Reviewing a nanobody against PTS sugar transporter subunit IIA

The nanobody covers a surface of PTS sugar transporter subunit IIA from Atopococcus tabaci that is built from strands and the loops and helical segments around them. Aliphatic and aromatic side chains lie there among charged and polar ones. All structures and outcomes here come from computer prediction, and none has been confirmed by experiment.

Target sequence: MEQKRGSYSMKQEGHESFSIKAAVGGVMIPIEDVRDEVFSQKMVGDGFAIEPESNDIVAPVSGTLIRIAETGHAFYIQLNQHLKVMVHVGINTLMLKGEGFHTEWEAGMPVEAGETLVTVDRDMLEEKGYNPVISVVVIDNAPGTYQYVFHENGPVKAGESVALELYGTKES

Starting nanobody: QVQLQESGGGLVQPGGSLRLSCAASGDLSDFLAEGWYRQSPGKQRELVATIYEFFGTAHVYSVKGRFTISRENAKNAWYLQMNSLKPEDTGVYYCHAIGFDLQLSWGQGTQVTVSS

Folding the sequences together gives this model.
């Protein structure tokens, strides 16, 4: 399985893998550094965060958009029967009651990596005292089935930079 | 403002069982996740078990087959069944819930003591 010139990709057919990309342009940081215990203590799952340098938040992975928070600050993308990815804008931003969030998406729609989920007025958030950090969390109902490989923190481009790869492990 | 209240803690001998209950003031369908943490004396709080509403699936992290988490939607409640209890299970058990808006709620805690 390995790479010599001309060697075939030694993919294990039947084991899904996913590349989860940066949801926004900016600086990727560990999820543990988010100043909110739900994220930093991984209470809903492991993931990464981005200190944003732009306003367009994109889907980090393709899938089905199965839920959107009523106020537009959180998006849930289903990858398969075991994995969902949550994209969350800011900290405590539900308190904005939708102010500053603009989305055309509805639950049930298919989405492809790189498509804009929501456009966020970061200046307004910061002026009102909200942290605009973007958190991307894998909600995994089969722990131990996937290997998580995080890419290096630092500068990332929305929808282009790979942040986290999930590899299905062998049964048993 | 979801309020959570634990019950069912107490003193039990090693090998015994307890069932903890958490009652919520809100509808369970509004939660992303609900579950239990515990804090043993001198240790950091640790996750014991979680139910994810999306999946209807329970995960038990710390105690390998001895504990089971379940829920009862009609009563807005979830439960931790603790079997084969050991002294190291002693601690304060907190229920928690996380809404789809990521609002975190905690109960006040219930003491579990396993000793002869």
């Amino acid at each position: 399985m390995e790479q010599k010139r001309g060697s075939y990709s030694m993919k294990q057919e039947g084991h899904e893998s996913f590349s989860i990309k940066a949801a926004v342009g900016g600086v990727m940081i560990p999820i543990e550094d988010v100043r909110d215990e739900v994220f930093s203590q991984k209470m809903v799952g492991d993931g990464f965060a981005i200190e944003p340098e732009s306003n367009d938040i994109v889907a980090p992975v393709s899938g089905t958009l199965i839920r959107i928070a009523e106020t537009g600050h959180a998006f849930y993308i289903q990858l398969n029967q075991h994995l969902k990815v949550m994209v969350h804008v800011g900290i405590n931003t539900l308190m904005l009651k939708g102010e500053g969030f603009h989305t055309e998406w509805e639950a049930g729609m298919p989405v492809e990596a790189g498509e804009t989920l929501v456009t966020v007025d970061r200046d307004m958030l910061e002026e009102k005292g909200y942290n605009p950090v973007i958190s991307v969390v894998v909600i995994d109902n089969a722990p131990g089935t996937y290997q998580y490989v995080f890419h290096e923190n630092g500068p990332v481009k929305a929808g282009e930079s790979v942040a986290l790869e999930l590899y299905g492990t062998k049964e048993s | 403002q979801v309020q959570l209240q634990e019950s069912g803690g107490g003193l039990v001998q090693p090998g015994g069982s307890l069932r903890l209950s958490c009652a919520a003031s809100g509808d369970l369908s509004d939660f992303l996740a609900e579950g239990w943490y515990r804090q043993s004396p001198g240790k950091q709080r640790e996750l014991v078990a979680t139910i994810y509403e999306f999946f209807g699936t329970a995960h038990v992290y710390s105690v390998k087959g001895r504990f089971t988490i379940s829920r009862e939607n009609a009563k807005n409640a979830w439960y931790l069944q603790m079997n084969s209890l050991k002294p190291e299970d002693t601690g304060v058990y907190y229920c928690h819930a996380i809404g789809f808006d990521l609002q975190l709620s905690w109960g006040q805690g219930t003491q579990v003591t396993v000793s002869s």

At the start, the binder's CDR3 reaches from target Val38 and Met43 across to Tyr76 and Leu94. CDR2 lies against target Ile66, Lys84 and Asn141, while CDR1 meets target Val44, Tyr76 and Ile139. Every swap is made in the binder, and each design builds on the running best.

All told, the p.Phe54Tyr variant is predicted to bind the target about as well as the starting nanobody, which remains the running best. In CDR2, Phe54 rests against target Ile66, Arg67 and Lys84, whereas tyrosine finds no lasting partner. Binder Tyr37 gains a hydrogen bond to target Gln41, which may offset the loss.

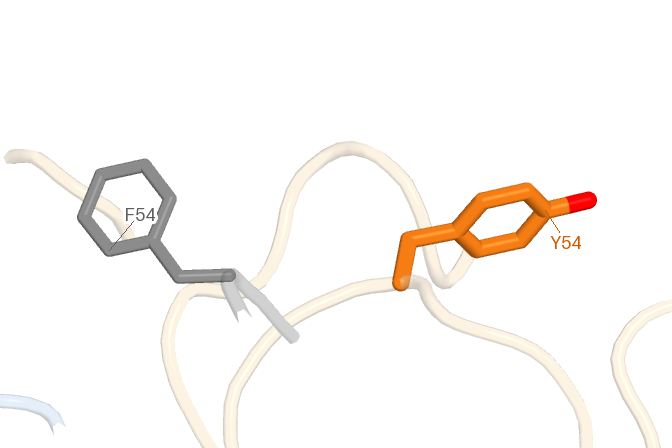
The p.Phe54Tyr swap with the old binder laid onto the new pose, old side chain gray and new orange; target residues, otherwise blue, are too distant to be drawn. Throughout, dashed lines are the polar contacts of just the one model drawn; the discussion ignores those that don't recur across predictions.

With p.Tyr52Arg, p.Phe55Ile and p.Phe100Met, predicted binding suffers, and the swaps are dropped. In CDR2, Arg52 keeps target Ile139 and adds a hydrogen bond to the Val44 backbone, while Ile55 trades target Asn141 for Ile66. In CDR3, Met100 keeps target Arg67 but loses both the packing and the backbone hydrogen bond with Tyr76. Three aromatic rings go at once, so the cost cannot be assigned to one.

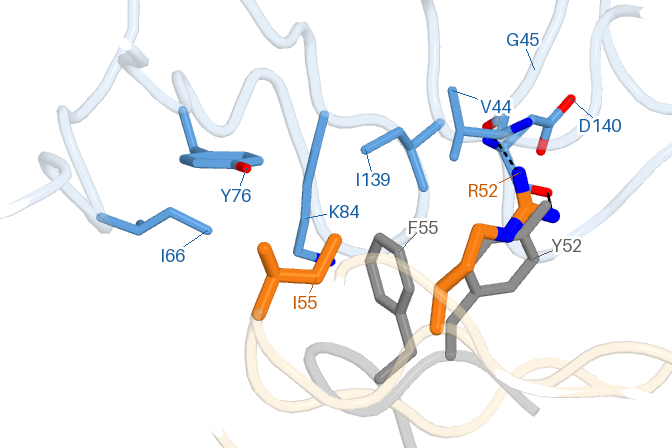
The p.Tyr52Arg and p.Phe55Ile swaps with target Val44, Ile66, Lys84 and Ile139.

The binder with p.Tyr52Asn and p.Phe54Tyr should bind about as avidly as the running best, which stays in place. The short Asn52 gives up target Ile139 and only grazes Met43 and Val44, while Tyr54 this time reaches target Ile66 and Lys84. Binder Leu104 and Trp106 also leave target Met43. The contacts do not explain why these losses cost so little.

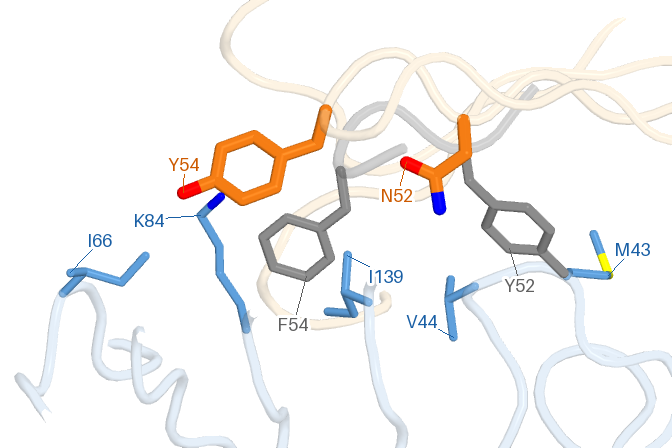
The p.Tyr52Asn and p.Phe54Tyr swaps, old binder laid onto the new pose, with target Met43, Val44, Ile66 and Lys84.

When p.His59Leu is introduced, the modelled complex is essentially no tighter or weaker, and the swap is set aside. His59 in CDR2 hydrogen-bonds to the backbone of target Asn141 and lies against Pro143. Leucine holds neither, suggesting that these contacts contribute little.

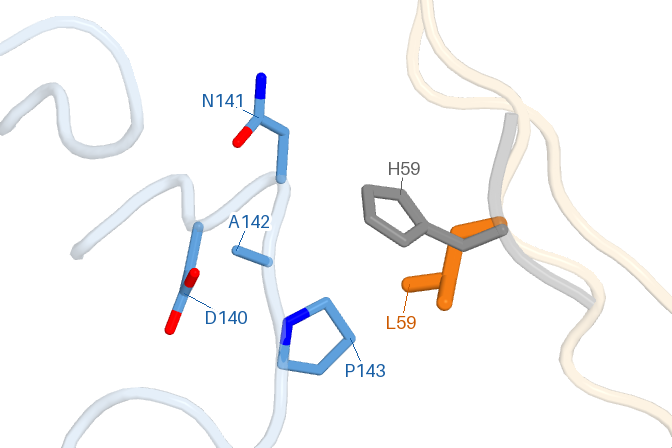
The p.His59Leu swap beside target Asp140, Asn141, Ala142 and Pro143.

All told, the p.Tyr52Phe variant is predicted to bind more strongly, and it becomes the running best. The ring keeps target Ile139 and now meets Val44 too, while binder His59 gains a hydrogen bond to target Asn141. Only a hydroxyl has gone, so a wholly nonpolar ring probably sits more comfortably against these two aliphatic side chains.

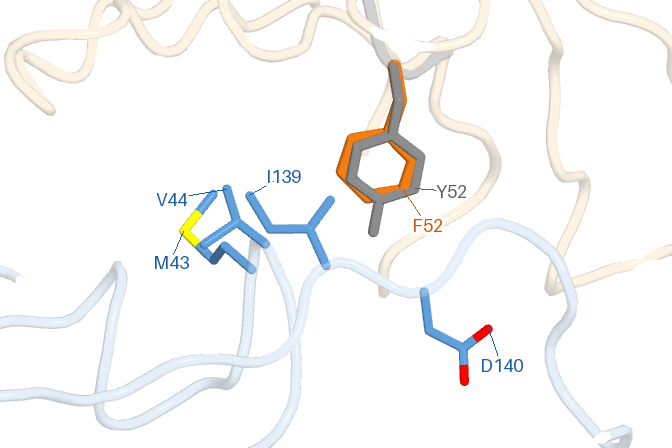
The p.Tyr52Phe swap with target Met43, Val44, Ile139 and Asp140.

As for p.Phe100Thr and p.Leu104Ala, computed binding suffers badly, and neither is kept. Thr100 loses target Arg67 and Tyr76 and merely brushes Leu94, and Ala104, also in CDR3, no longer reaches target Val38. The binder shifts, taking its Leu32 off target Val44, Tyr76 and Ile139, and new contacts from binder Phe55 and Tyr61 do not compensate. The two larger side chains may together help seat the nanobody.

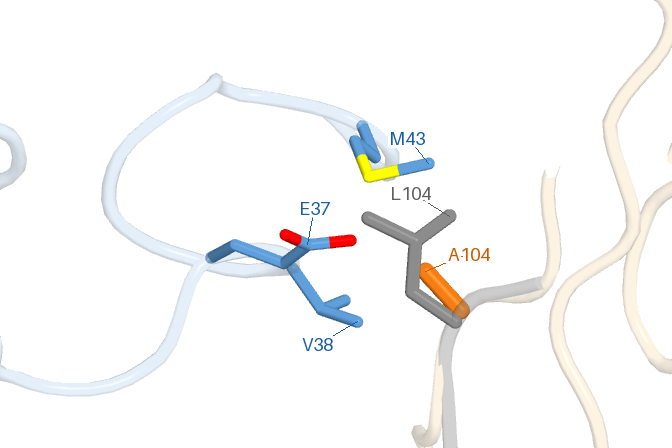
The p.Leu104Ala swap, old binder laid onto the new pose, with target Glu37, Val38 and Met43.

The binder with p.Phe54Glu, p.Thr57Arg and p.Leu104Ile should bind less avidly than the running best, and it is discarded. Glu54 replaces ring packing against target Ile66, Tyr76 and Lys84 with a salt bridge to Lys84. Arg57 in CDR2 loses threonine's hydrogen bond to target Asn141, and Ile104 loses target Glu37. Binder Phe55 and His59 shed contacts as well, and one charge pair apparently cannot repay all this.

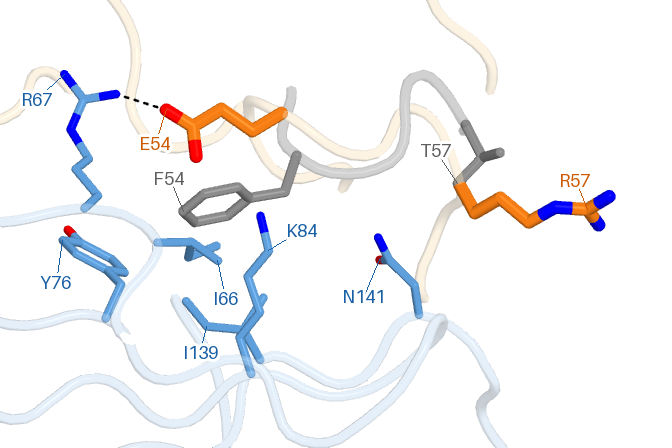
The p.Phe54Glu and p.Thr57Arg swaps with target Ile66, Tyr76, Lys84 and Asn141.

When p.Thr57Asn, p.Asp101Leu and p.Leu104Phe are introduced, the predicted complex is far weaker, and the running best stands. Beforehand, Thr57 hydrogen-bonds to target Asn141, Asp101 in CDR3 engages target His73 and Leu94, and Leu104 covers target Glu37, Val38 and Met43. The new binder cannot be placed reliably, so its contacts offer no explanation.

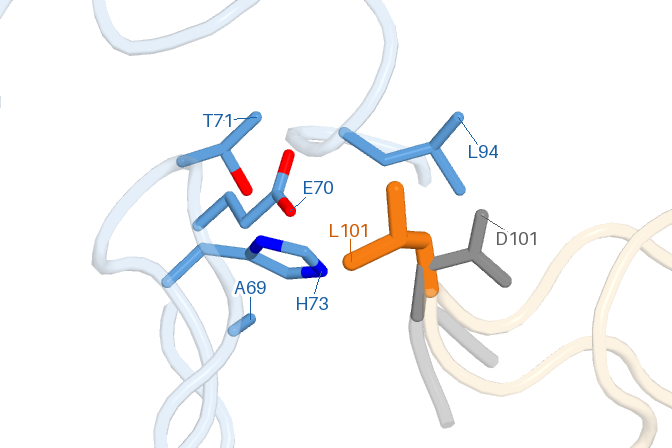
The p.Asp101Leu swap with target Ala69, His73 and Leu94.

All told, the variant with p.Ser29Asn, p.Leu32Ile and p.Phe100Leu is expected to bind more weakly and is not carried forward. In CDR1, Asn29 loses a faint touch on target Arg67, and Ile32 keeps target Val44 but not Tyr76 or Ile139. Leu100 also leaves target Tyr76, and binder Asp101 loses its backbone hydrogen bond to target His73. Withdrawing two partners from that tyrosine is a plausible cause.

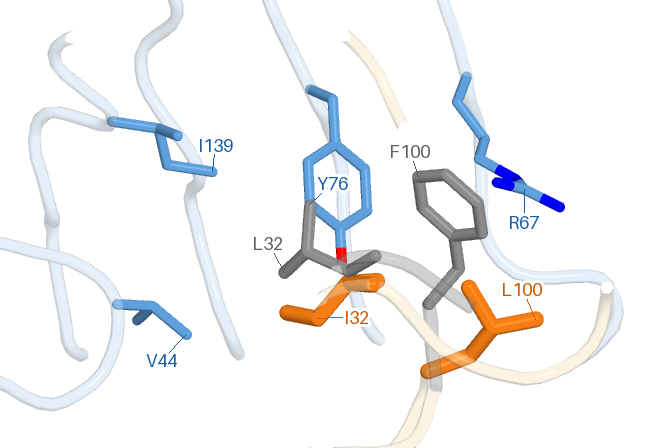
The p.Leu32Ile and p.Phe100Leu swaps with target Val44, Arg67, Tyr76 and Ile139.

On the matter of p.Phe54Asn and p.Thr57Ser, predicted binding is largely unaffected, and the running best is unchanged. Asn54 has no stable partner, and Ser57 touches target Asn141 without the hydrogen bond. Binder Phe55 moves from target His82 and Asn141 onto Ile66 and Tyr76, so it may be standing in for the missing ring.

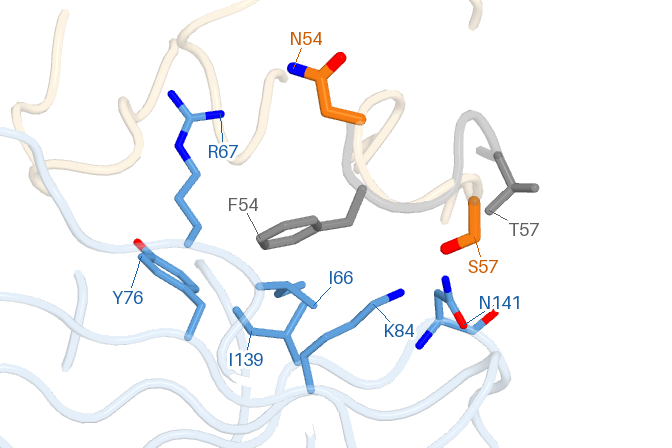
The p.Phe54Asn and p.Thr57Ser swaps with target Ile66, Tyr76, Lys84 and Asn141.

The binder with p.Ala58Tyr, p.Gly99Thr and p.Leu102Ala should bind more avidly, and all three swaps enter the running best. Position 58 in CDR2 has no steady partner before or after, and Thr99 in CDR3 loses glycine's light touch on target Tyr76. Ala102 keeps target Phe39 but gives up Met86 and His88. Meanwhile binder Gln103 gains a hydrogen bond to target Asn92, and binder Asp101 trades its backbone bond to target His73 for packing. CDR3 may be settling differently, though no single swap can take the credit.

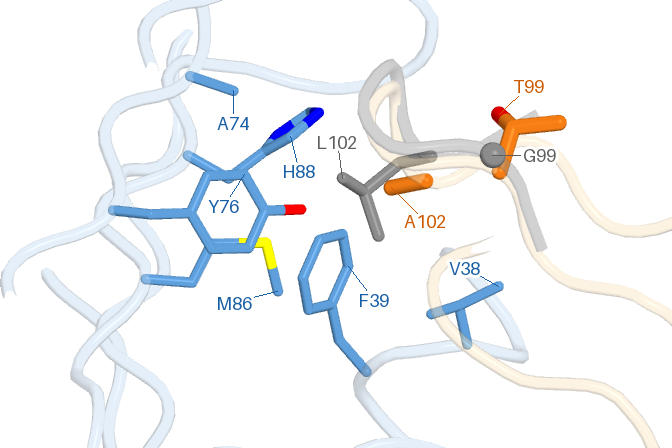
The p.Gly99Thr and p.Leu102Ala swaps with target Phe39, Tyr76, Met86 and His88.

When p.Ala33Leu and p.Glu34Met are introduced, the modelled complex is tighter, and this design becomes the running best. Neither of the original CDR1 residues holds the target. The longer Leu33 reaches target Val44, a natural hydrophobic partner, while Met34 still makes no sustained contact. The added packing may explain the gain, but an indirect benefit from removing the glutamate is also possible.

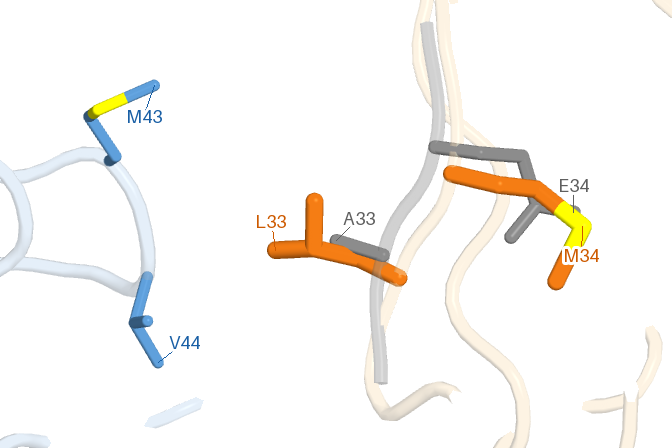
The p.Ala33Leu and p.Glu34Met swaps with target Met43 and Val44.

All told, the variant with p.Leu33Glu and p.Asp101Asn is predicted to bind far more weakly and is dropped. Glu33 only skims target Met43 and Val44, nonpolar neighbours that probably suit a carboxylate poorly. Asn101 stays against target His73 and Leu94 but exchanges the hydrogen bond to His73 for a backbone one to target His88. In the binder framework, Arg45 loses a salt bridge with target Glu37.

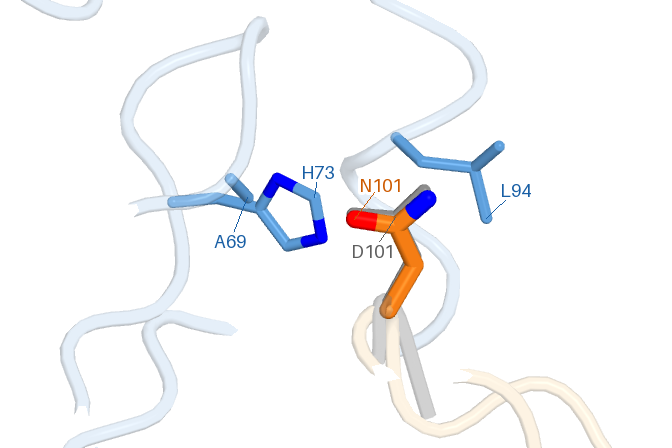
The p.Asp101Asn swap with target Ala69, His73 and Leu94.

With p.Ile98Leu and p.Phe100Tyr, computed binding suffers heavily, and both are discarded. Ile98 in CDR3 spans target Val38, Met43 and Val44, but leucine reaches only Val38, and binder Arg45 again loses its salt bridge. Tyr100 preserves the contacts of phenylalanine. That points toward the altered branching at position 98, although the added hydroxyl cannot be cleared.

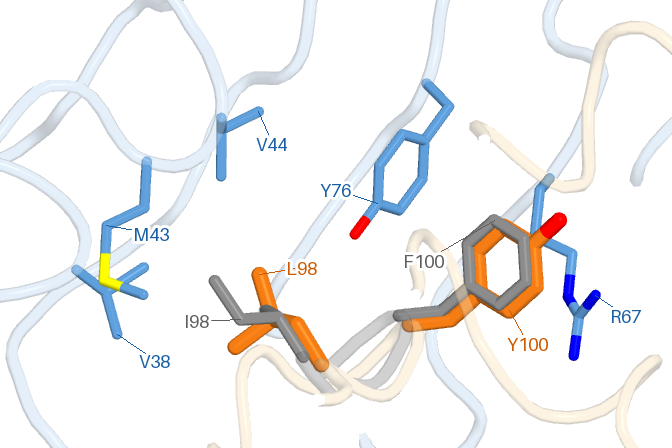
The p.Ile98Leu and p.Phe100Tyr swaps with target Val38, Met43, Val44, Arg67 and Tyr76.

The binder with p.Phe100Ser and p.Asp101Ile should bind far less avidly than the running best, which stands. Ser100 loses target Arg67 and Tyr76 and scarcely reaches His73 and His88. Ile101 still lies against target His73 and Leu94, but its side chain cannot hydrogen-bond. Binder Phe54 slips from target Tyr76 to Arg67, binder Leu32 leaves target Ile139, and the Arg45 salt bridge goes, suggesting a disturbance well beyond CDR3.

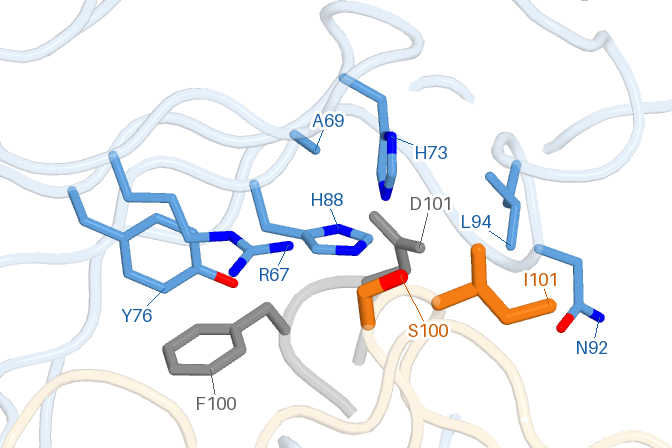
The p.Phe100Ser and p.Asp101Ile swaps with target Arg67, His73, Tyr76, His88 and Leu94.

When p.Ser29Tyr and p.Phe52Trp are introduced, the predicted complex is about as tight as before, and neither is adopted. Tyr29 finds no regular partner. Trp52 covers target Val44 and Ile139, where Phe52 by now meets only Ile139, and binder Asp30 gains a salt bridge with target Arg67. However, binder Leu32 and Leu33 lose target Ile139 and Val44 respectively, so the larger ring may simply displace its neighbours.

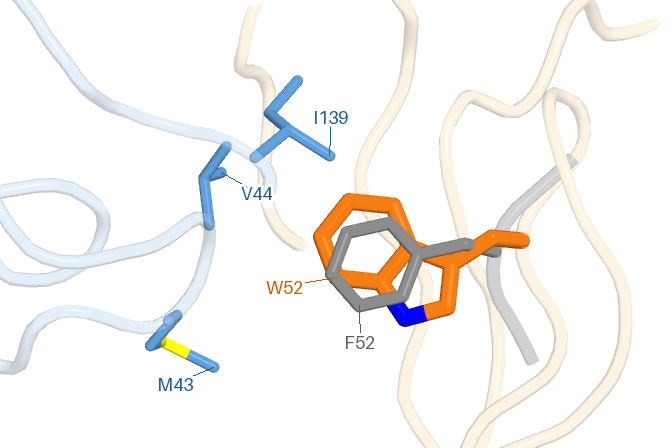
The p.Phe52Trp swap with target Met43, Val44 and Ile139.

All told, the variant with p.Phe52Tyr, p.Ala102Gly and p.Gln103Gly is expected to bind far more weakly and is not kept. Tyr52 retains target Ile139 and hydrogen-bonds to the Val44 backbone, though it reverses an earlier favorable swap. Gly102 loses alanine's current packing against target Phe39 and His88, while Gly103 loses the bond to target Asn92 and only brushes Leu94. Consecutive glycines may also make CDR3 too flexible.

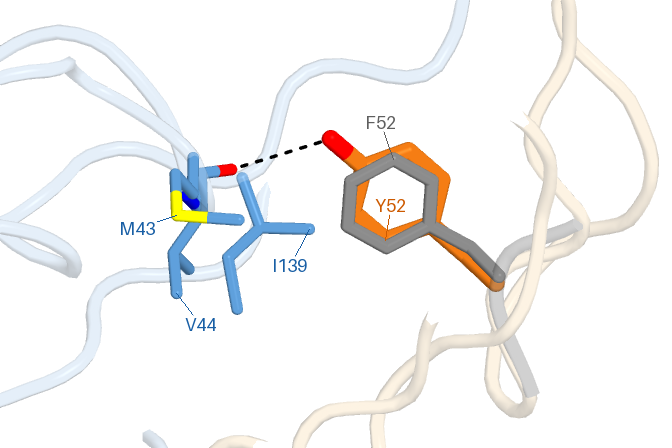
The p.Phe52Tyr swap with target Met43, Val44 and Ile139.

As for p.Ile98Leu and p.Phe100Met, predicted binding suffers greatly, and the running best is retained. Leu98 again loses target Met43 and Val44, whereas Met100 keeps target Arg67 and Tyr76, including the backbone hydrogen bond. Binder Leu33 leaves target Val44, and binder Arg45 parts from target Glu37. The repeated pattern implicates Leu98, although it is never tested alone.

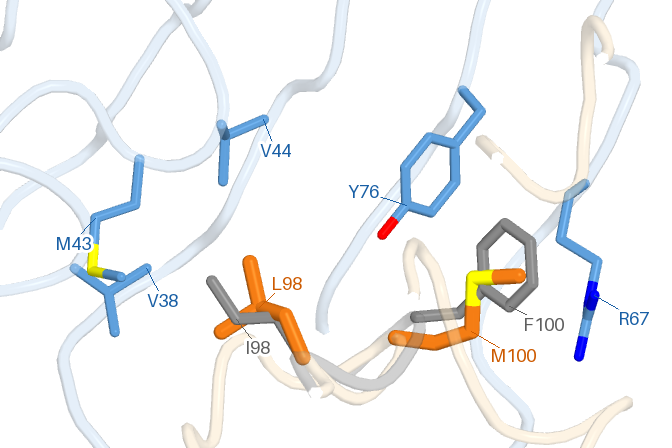
The p.Ile98Leu and p.Phe100Met swaps with target Val38, Met43, Val44, Arg67 and Tyr76.

The best design overall carries p.Ala33Leu, p.Glu34Met, p.Tyr52Phe, p.Ala58Tyr, p.Gly99Thr and p.Leu102Ala. It is predicted to bind far better than the starting nanobody, and its interface is modelled with confidence.

Final nanobody: QVQLQESGGGLVQPGGSLRLSCAASGDLSDFLLMGWYRQSPGKQRELVATIFEFFGTYHVYSVKGRFTISRENAKNAWYLQMNSLKPEDTGVYYCHAITFDAQLSWGQGTQVTVSS

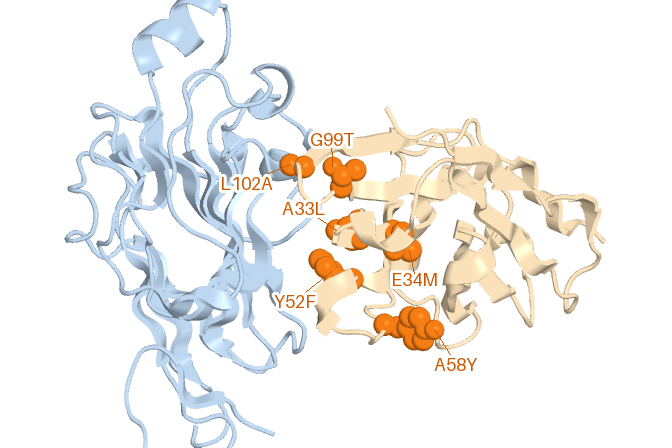
The whole final complex, target pale blue and binder pale orange, with side chains that differ from the start as orange spheres.

The predictions favor well-fitted nonpolar cover over target Val38, Met43, Val44 and Ile139, supplied by binder Leu32, Leu33, Phe52, Ile98 and Leu104. Phenylalanine in place of tyrosine at 52 is the only gain traced to a single swap. They also favor binder Phe100 against target Arg67 and Tyr76: every design replacing it fares worse, though always alongside other swaps. Further along CDR3, the preferred arrangement has Asp101 hydrogen-bonded to target His73, a small Ala102 against target Phe39 and His88, and Gln103 hydrogen-bonded to target Asn92. Binder positions 54 and 59 appear more forgiving of uncharged replacements.

With the caution that these swaps come in groups, the predictions argue against a negative charge at binder position 33, altered branching at 32 or 98, small polar residues at 100, replacement of Asp101 or Leu104, and paired glycines at 102 and 103. A new salt bridge or hydrogen bond appears to be a poor trade when hydrophobic packing is lost with it.